User: The target is a POTRA domain-containing protein from a marine sediment metagenome: MICLFFAAVVWGLNYFYKSEYFKVKNIDIQNNTHYKDEEVKVLIPKVIGVNIFEINKKKVEETIARELNWVKEAELRKIFPDKVIIKLDERKPYLKIVYKDKYFLIDSEGVVLDKIEKEDLDEYKDLILVRNVVN

The starting binder is a nanobody: QVQLVESGGGLVQPGGSLRLSCVDSRSTIGSSYLNWYRQAPGKERELVAALYPFSSPIYADSVKGRFTISRDNAKNTVYLQMRDLKPEDTAVYYCNLYRGRYRDDDPWGQGTQVTVSS

Predicted complex (target, then binder):
């Protein structure tokens, strides 16, 4: 009697755990001013439809930051039972550099963010332009 | 305004291959963020492949291993090579190109239809 009752309880808890109730139905991407939501979501296919307890927070965060050059950090928050929020900390351009007739955006940590064209310089006119000094 | 021209679509049997092309005369492709999206009837547009500066190519799980995004800077052209096509790949395919200084919501082109059926 007691063993059968305990087995039924464990089975019922496991059935509820695997239910649709805990599957992620919504991902909210926040602070993504440089990237579109779709460009972030494509990197993390193992979030939608996955049990929220089984999402590897660290792996998701590291994947986003590794693959998206403008992302300094990503933070995944689980909003039980079925929502995930991903908040980005995007890098900010600090200066422009000219090297071998090519233009680059650099952040305050020295990370190369992007290559830009000469016609784009006016959009970043408030940033200092550093030229390569060639002897 | 928008000078994106997608081409290379068509009707193909399952297991077949197509190569999509996208040309944009407005910008140097080497410094652009390159995306391919697709939209099936009654579904939302989804990103299937991306090629960004300083990054490896990115693919949706549904197409990884079958699709390859590439660029030819000399021809200012973006390609999407599709292999082992499946009926679920049936959609209108759109390219999206932008430079990193802005997130512009440029108007979409007409796209190119890919149909996979026996």

Where does it sit?

Expert: It covers target His34, Tyr35 and Trp70, a helix bearing Glu38, Glu39, Val42 and Leu43, and a stretch from Val112 to Glu123 that is rich in acidic residues. Numbering is sequential along each chain, not an antibody scheme. Every effect described here rests on a prediction, so structures and outcomes alike are computed, not measured.

User: What does R99Y do in the first round?

Expert: Binder Arg99, in CDR3, lies against target Asp120 and forms a salt bridge with it. With tyrosine, the modelled interface deteriorates. The ring only grazes Asp120, and losing the charge pair is the likely cost. The starting design remains the template, the best so far, on which each change is made.

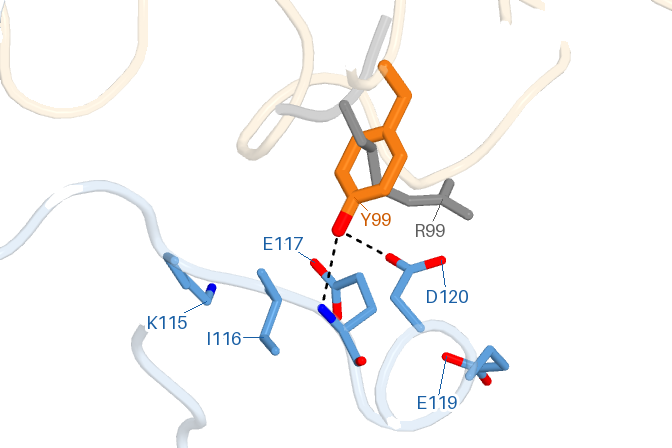
R99Y near target Glu117 and Asp120, with the old side chain gray, the new one orange and target residues blue. Throughout, dashed lines are the polar contacts of just the one model drawn; the text goes by what most predictions agree on, which may be fewer bonds.

User: What about T28S/N35D/R103F?

Expert: In CDR1, Thr28 rests on target Glu117 and Asn35 hydrogen-bonds to target Glu39, while CDR3's Arg103 has no steady partner. The modelled interface deteriorates sharply, and no reliable pose emerges. Binder Asp35 might repel Glu39, but its effect cannot be separated from the others.

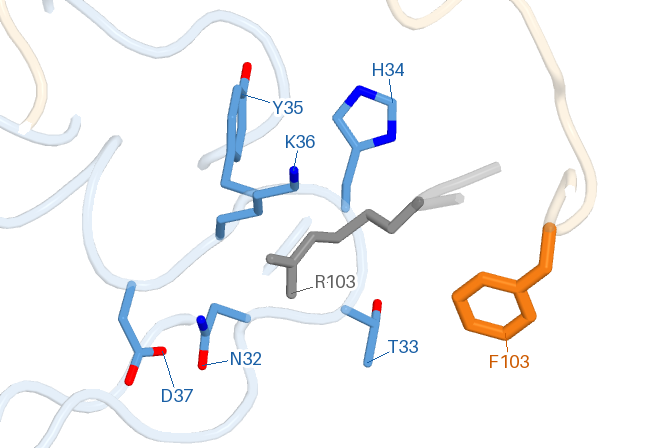
R103F near target His34 and Lys36, with the variant laid onto the template's pose.

User: And Y52P?

Expert: CDR2's Tyr52 nestles against target Tyr35, Glu39 and Leu68. Here the modelled interface deteriorates badly, leaving the binder's placement uncertain. Proline removes a broad aromatic surface and restricts the backbone, and either could be responsible.

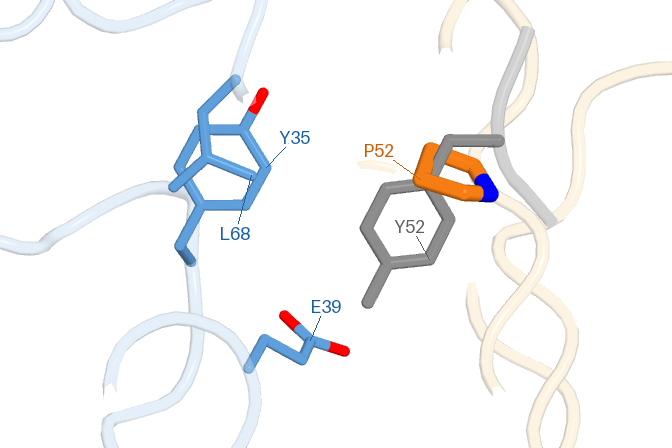
Y52P beside target Tyr35, Glu39 and Leu68.

User: How does I58V/Y59F/R101I fare?

Expert: In CDR2, Ile58 meets target Leu43 and Tyr59 brushes target Val42. CDR3's Arg101 forms a salt bridge with target Glu123. Together the changes make the modelled interface deteriorate greatly. With no dependable pose to inspect, reduced packing and a lost charge are only possible causes.

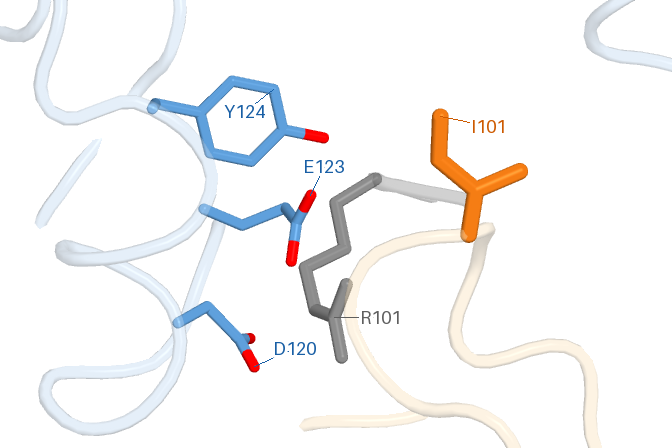
R101I near target Asp120, Glu123 and Tyr124, overlaid on the template's pose.

User: What happens with R99K?

Expert: This replaces the binder arginine paired with target Asp120, and the modelled interface holds steady. Lysine keeps the salt bridge, although binder Thr28 leaves target Glu117 and binder Gly100 loses its backbone hydrogen bond to target His34. Set beside tyrosine, this suggests that positive charge is what counts here. The template keeps arginine.

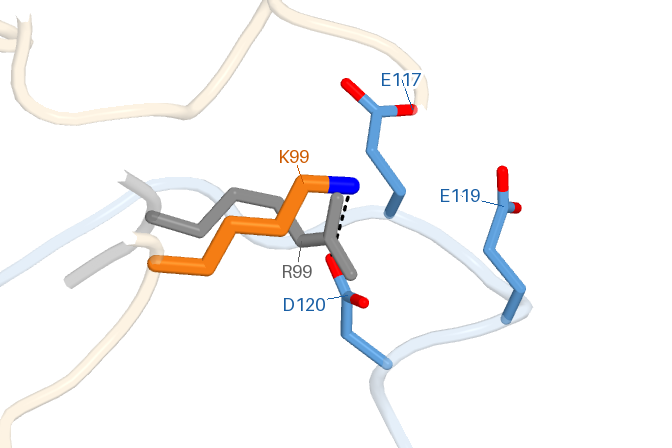
R99K beside target Glu117, Glu119 and Asp120.

User: And I29V?

Expert: Ile29, in CDR1, makes no lasting contact with the target. The modelled interface is essentially unchanged. Valine makes none either, which probably explains the tolerance, though binder Thr28 again slips off target Glu117. The change is not kept.

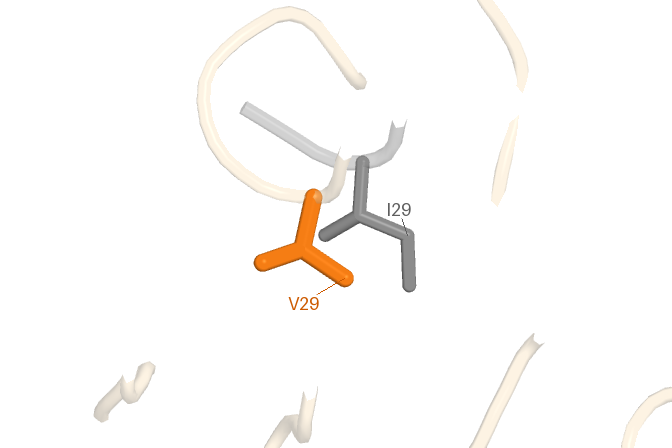
I29V, with no target residue close enough to draw.

User: What does I58W do?

Expert: Binder Ile58 sits against Leu43 on the target helix. Tryptophan makes the modelled interface deteriorate severely, with no trustworthy placement. Both side chains are hydrophobic, so the much larger ring may simply not fit.

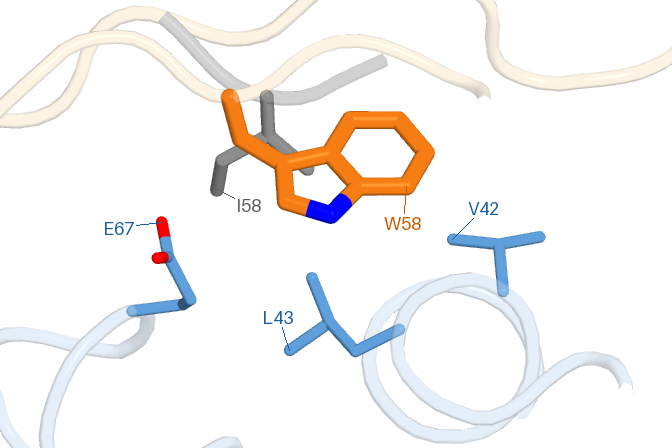
I58W near target Val42, Leu43 and Glu67.

User: How about Y52L/S55E/R101N?

Expert: Binder Tyr52 contacts target Tyr35, Glu39 and Leu68, CDR2's Ser55 hydrogen-bonds to the backbone of target Glu67, and binder Arg101 pairs with target Glu123. The modelled interface deteriorates steeply, and the pose is unresolved. Losing the ring could hurt, as could making the binder more negative against an acidic surface.

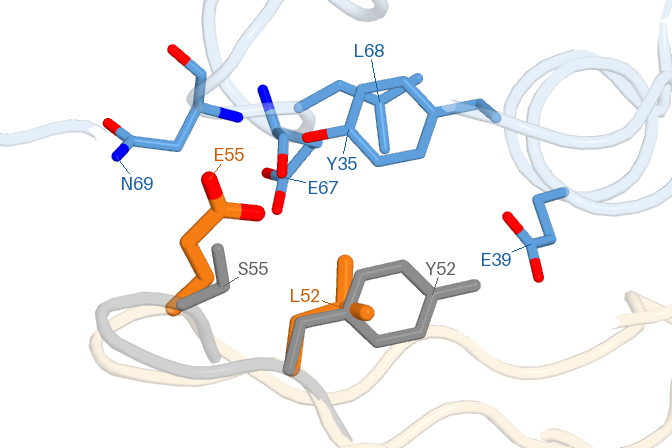
Y52L/S55E near target Tyr35, Glu39 and Glu67, overlaid on the template's pose.

User: And S55F/Y59F/R103L?

Expert: Binder Ser55 bonds to the target backbone at Glu67, binder Tyr59 skims target Val42, and binder Arg103 has no regular contact. A large deterioration of the modelled interface follows, without a convincing pose. Phenylalanine might crowd the serine's site, but this round does not isolate it.

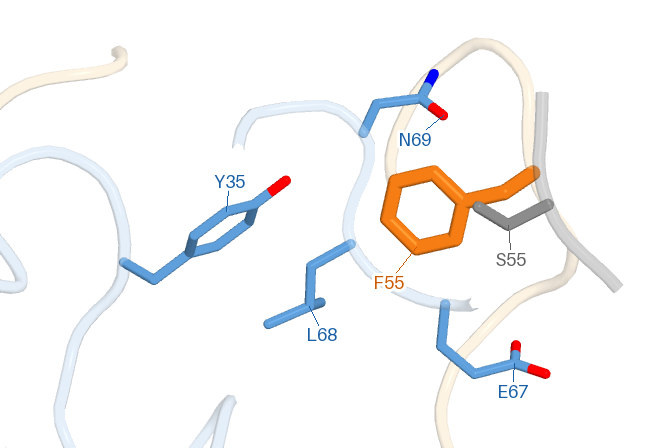
S55F beside target Glu67, Leu68 and Asn69.

User: What comes of Y33F?

Expert: CDR1's Tyr33 hydrogen-bonds to target His34, Trp70 and Asp114, and also leans on His34 and Asp114. The modelled interface deteriorates drastically, and the binder cannot be placed with confidence. Phenylalanine lacks only the hydroxyl, so that group's hydrogen bonding probably anchors this region.

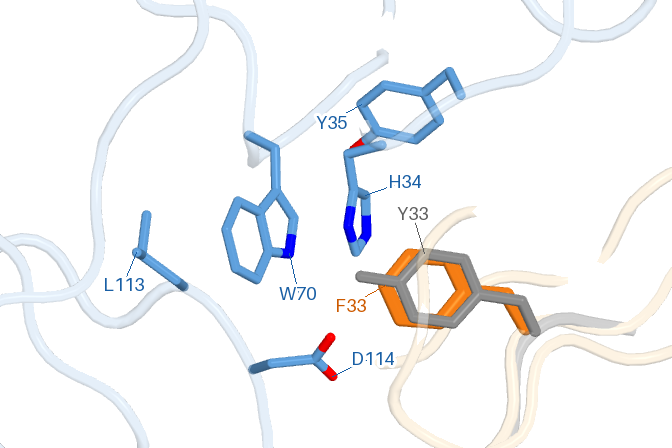
Y33F among target His34, Trp70 and Asp114, overlaid on the template's pose.

User: What about G30S/F54I/R101Y?

Expert: CDR1's Gly30 has no steady partner, CDR2's Phe54 covers target Phe104, Val112, Asp114 and Lys115, and binder Arg101 pairs with target Glu123. The modelled interface improves, and this becomes the template.

Binder Ser30 now hydrogen-bonds to target Glu117, while its neighbour Ser31 switches from Glu117 to target Asp120. Ile54 keeps the old ring's partners except Phe104, and Tyr101 rests on target Trp70. The new hydrogen bonds or a better hydrophobic fit could help, but no single change can take the credit.

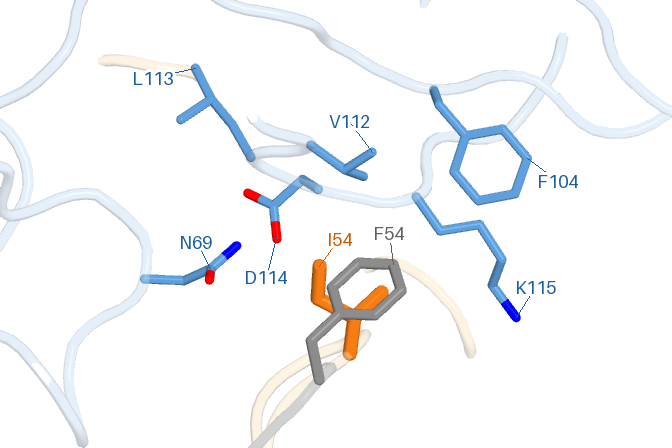
F54I beside target Phe104, Val112, Asp114 and Lys115.

User: What does R99G do to that template?

Expert: Binder Arg99 still forms its salt bridge with target Asp120. With glycine, the modelled interface deteriorates sharply and no clear pose remains. Charge again seems important, and added loop flexibility may compound its loss.

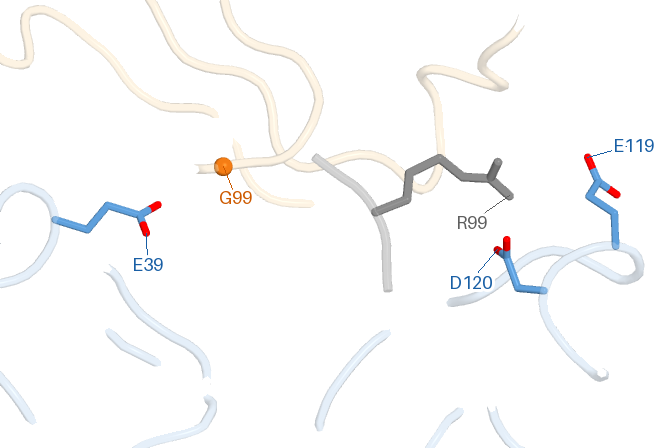
R99G near target Glu119 and Asp120, overlaid on the template's pose.

User: And S30R/S31M/Y33P?

Expert: In CDR1, Ser30 bonds to target Glu117, Ser31 touches target Ile116 and bonds to Asp120, and Tyr33 bonds to target His34, Trp70 and Asp114. The modelled interface deteriorates heavily, leaving the pose in doubt. Losing Tyr33's hydroxyl could be enough, judging by Y33F, though the other changes may contribute.

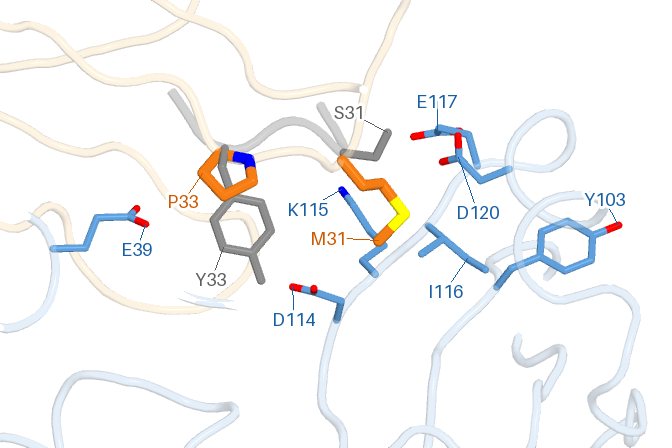
S31M/Y33P near target Asp114, Ile116 and Asp120, overlaid on the template's pose.

User: How does P53F/I54L/Y59L turn out?

Expert: In CDR2, Pro53 grazes target Asp114 and Lys115, Ile54 lies on those and Val112, and Tyr59 brushes target Val42. The modelled interface deteriorates greatly.

Binder Phe53 now occupies target Leu113, Asp114 and Lys115, while binder Leu54 moves to target Asn69. The new Leu59 still only brushes Val42, which binder Ile58 now contacts. Binder Ser31 loses target Asp120, and framework Leu47 loses target Glu38. The added ring may displace position 54 from its patch, though the changes are not separated.

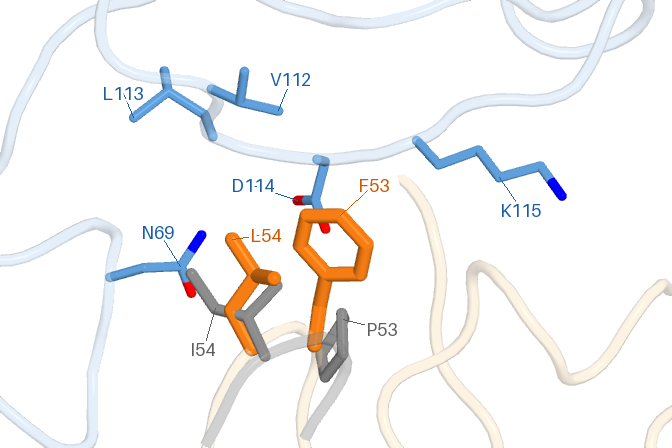
P53F/I54L near target Asn69, Leu113 and Asp114, with the old binder laid onto the new pose.

User: What about R103K?

Expert: In this template, binder Arg103 forms a salt bridge with target Glu39, bonds to the backbone of target His34, and uses its own backbone to bond to target Lys36. The modelled interface stays about level. Lysine holds none of these contacts, while binder Tyr33 gains packing against target Tyr35. The arginine's contacts thus seem dispensable, but the template stays as it is.

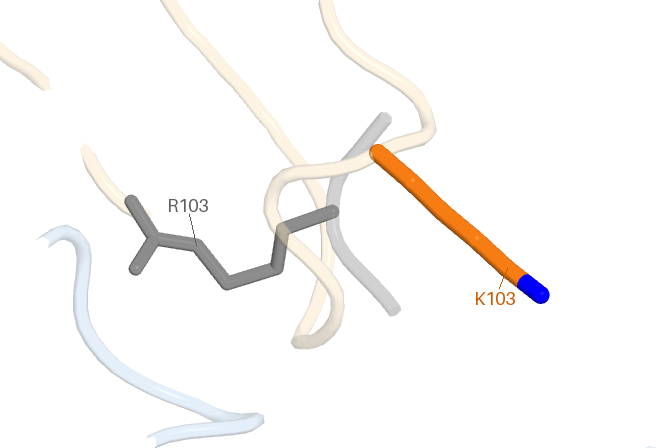
R103K, with the old binder laid onto the new pose and no target residue near enough to draw.

User: And Y101R?

Expert: Binder Tyr101 rests on target Trp70. With the original arginine restored, the modelled interface improves, giving a new template.

Arg101 only skims target Thr33 and His34, without regaining its salt bridge. Binder Ser31 returns from target Asp120 to Glu117, and binder Tyr33 trades target His34 for Tyr35. Positive charge may suit this acidic target, but the arginine's own contacts do not explain the gain.

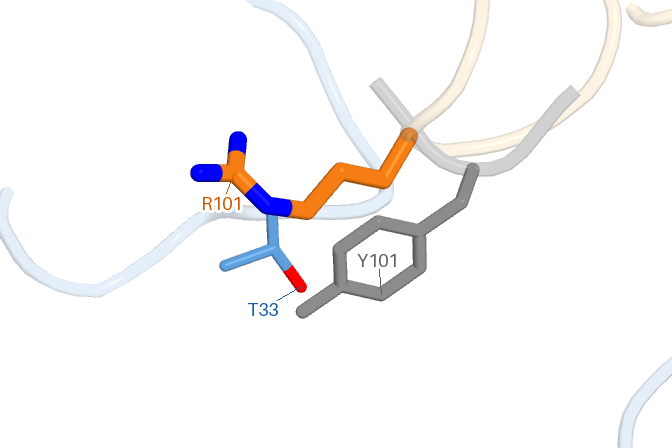
Y101R near target Thr33, with the old binder laid onto the new pose.

User: What does I54F/S55G/R101Y do?

Expert: Binder Ile54 now lies across target Phe104, Val112, Leu113 and Asp114. Binder Ser55 lightly touches target Asn69, and binder Arg101 skims target Thr33 and His34. The modelled interface deteriorates, so the template stands.

Phe54 swaps target Leu113 for Lys115, Gly55 has no steady contact, and Tyr101 settles on target Thr33 and His34. Binder Tyr33 and Gly100 regain hydrogen bonds to His34, so added contacts need not mean improvement. The previous round makes Tyr101 a suspect, but the other changes may share the cost.

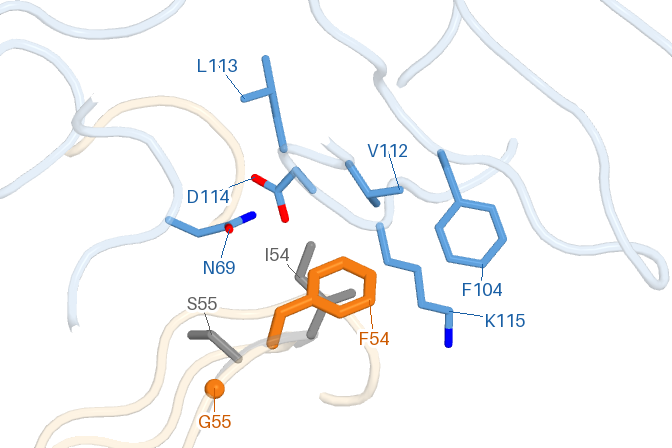
I54F/S55G near target Asn69, Phe104, Val112 and Lys115.

User: Which design is best overall?

Expert: The template produced by Y101R, which differs from the start by G30S/F54I: QVQLVESGGGLVQPGGSLRLSCVDSRSTISSSYLNWYRQAPGKERELVAALYPISSPIYADSVKGRFTISRDNAKNTVYLQMRDLKPEDTAVYYCNLYRGRYRDDDPWGQGTQVTVSS

Its modelled interface improves greatly on the starting one, and the prediction is moderately confident. Neither change is tested alone, and binder Ser30's bond to target Glu117 is not among the final design's main contacts.

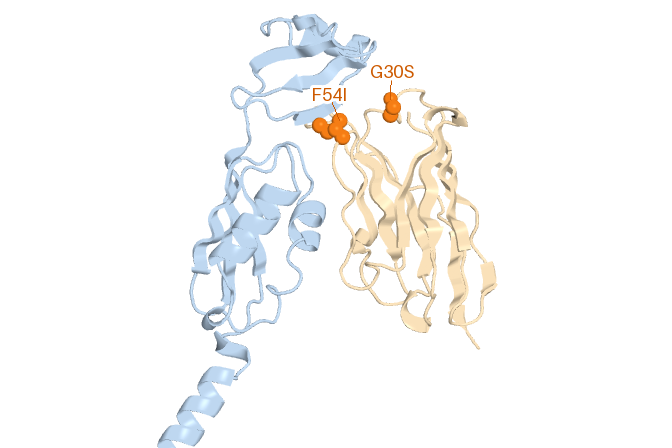
The final complex, with the target pale blue, the binder pale orange and side chains that differ from the start as orange spheres.

User: So what does this target want from a binder?

Expert: The predictions favor a tyrosine at binder position 33, bonding to target Trp70 and Asp114, and arginine or lysine at 99, facing target Asp120. They also favor keeping binder Tyr52 against target Tyr35 and Glu39, and a modest hydrophobic side chain such as isoleucine at 58, against target Leu43. Binder Ser30 and Ile54 are favored as a pair, with the isoleucine on the patch around target Val112, and arginine is preferred to tyrosine at 101. Binder Tyr37, Leu47 and Tyr98 also line the target helix, though no round probes them.

The predictions argue against removing the hydroxyl at binder position 33 or the charge at 99, and against proline at 52 or tryptophan at 58. Added acidic residues and bulky rings at 53 or 55 also look unfavorable, though that evidence comes only from combined changes.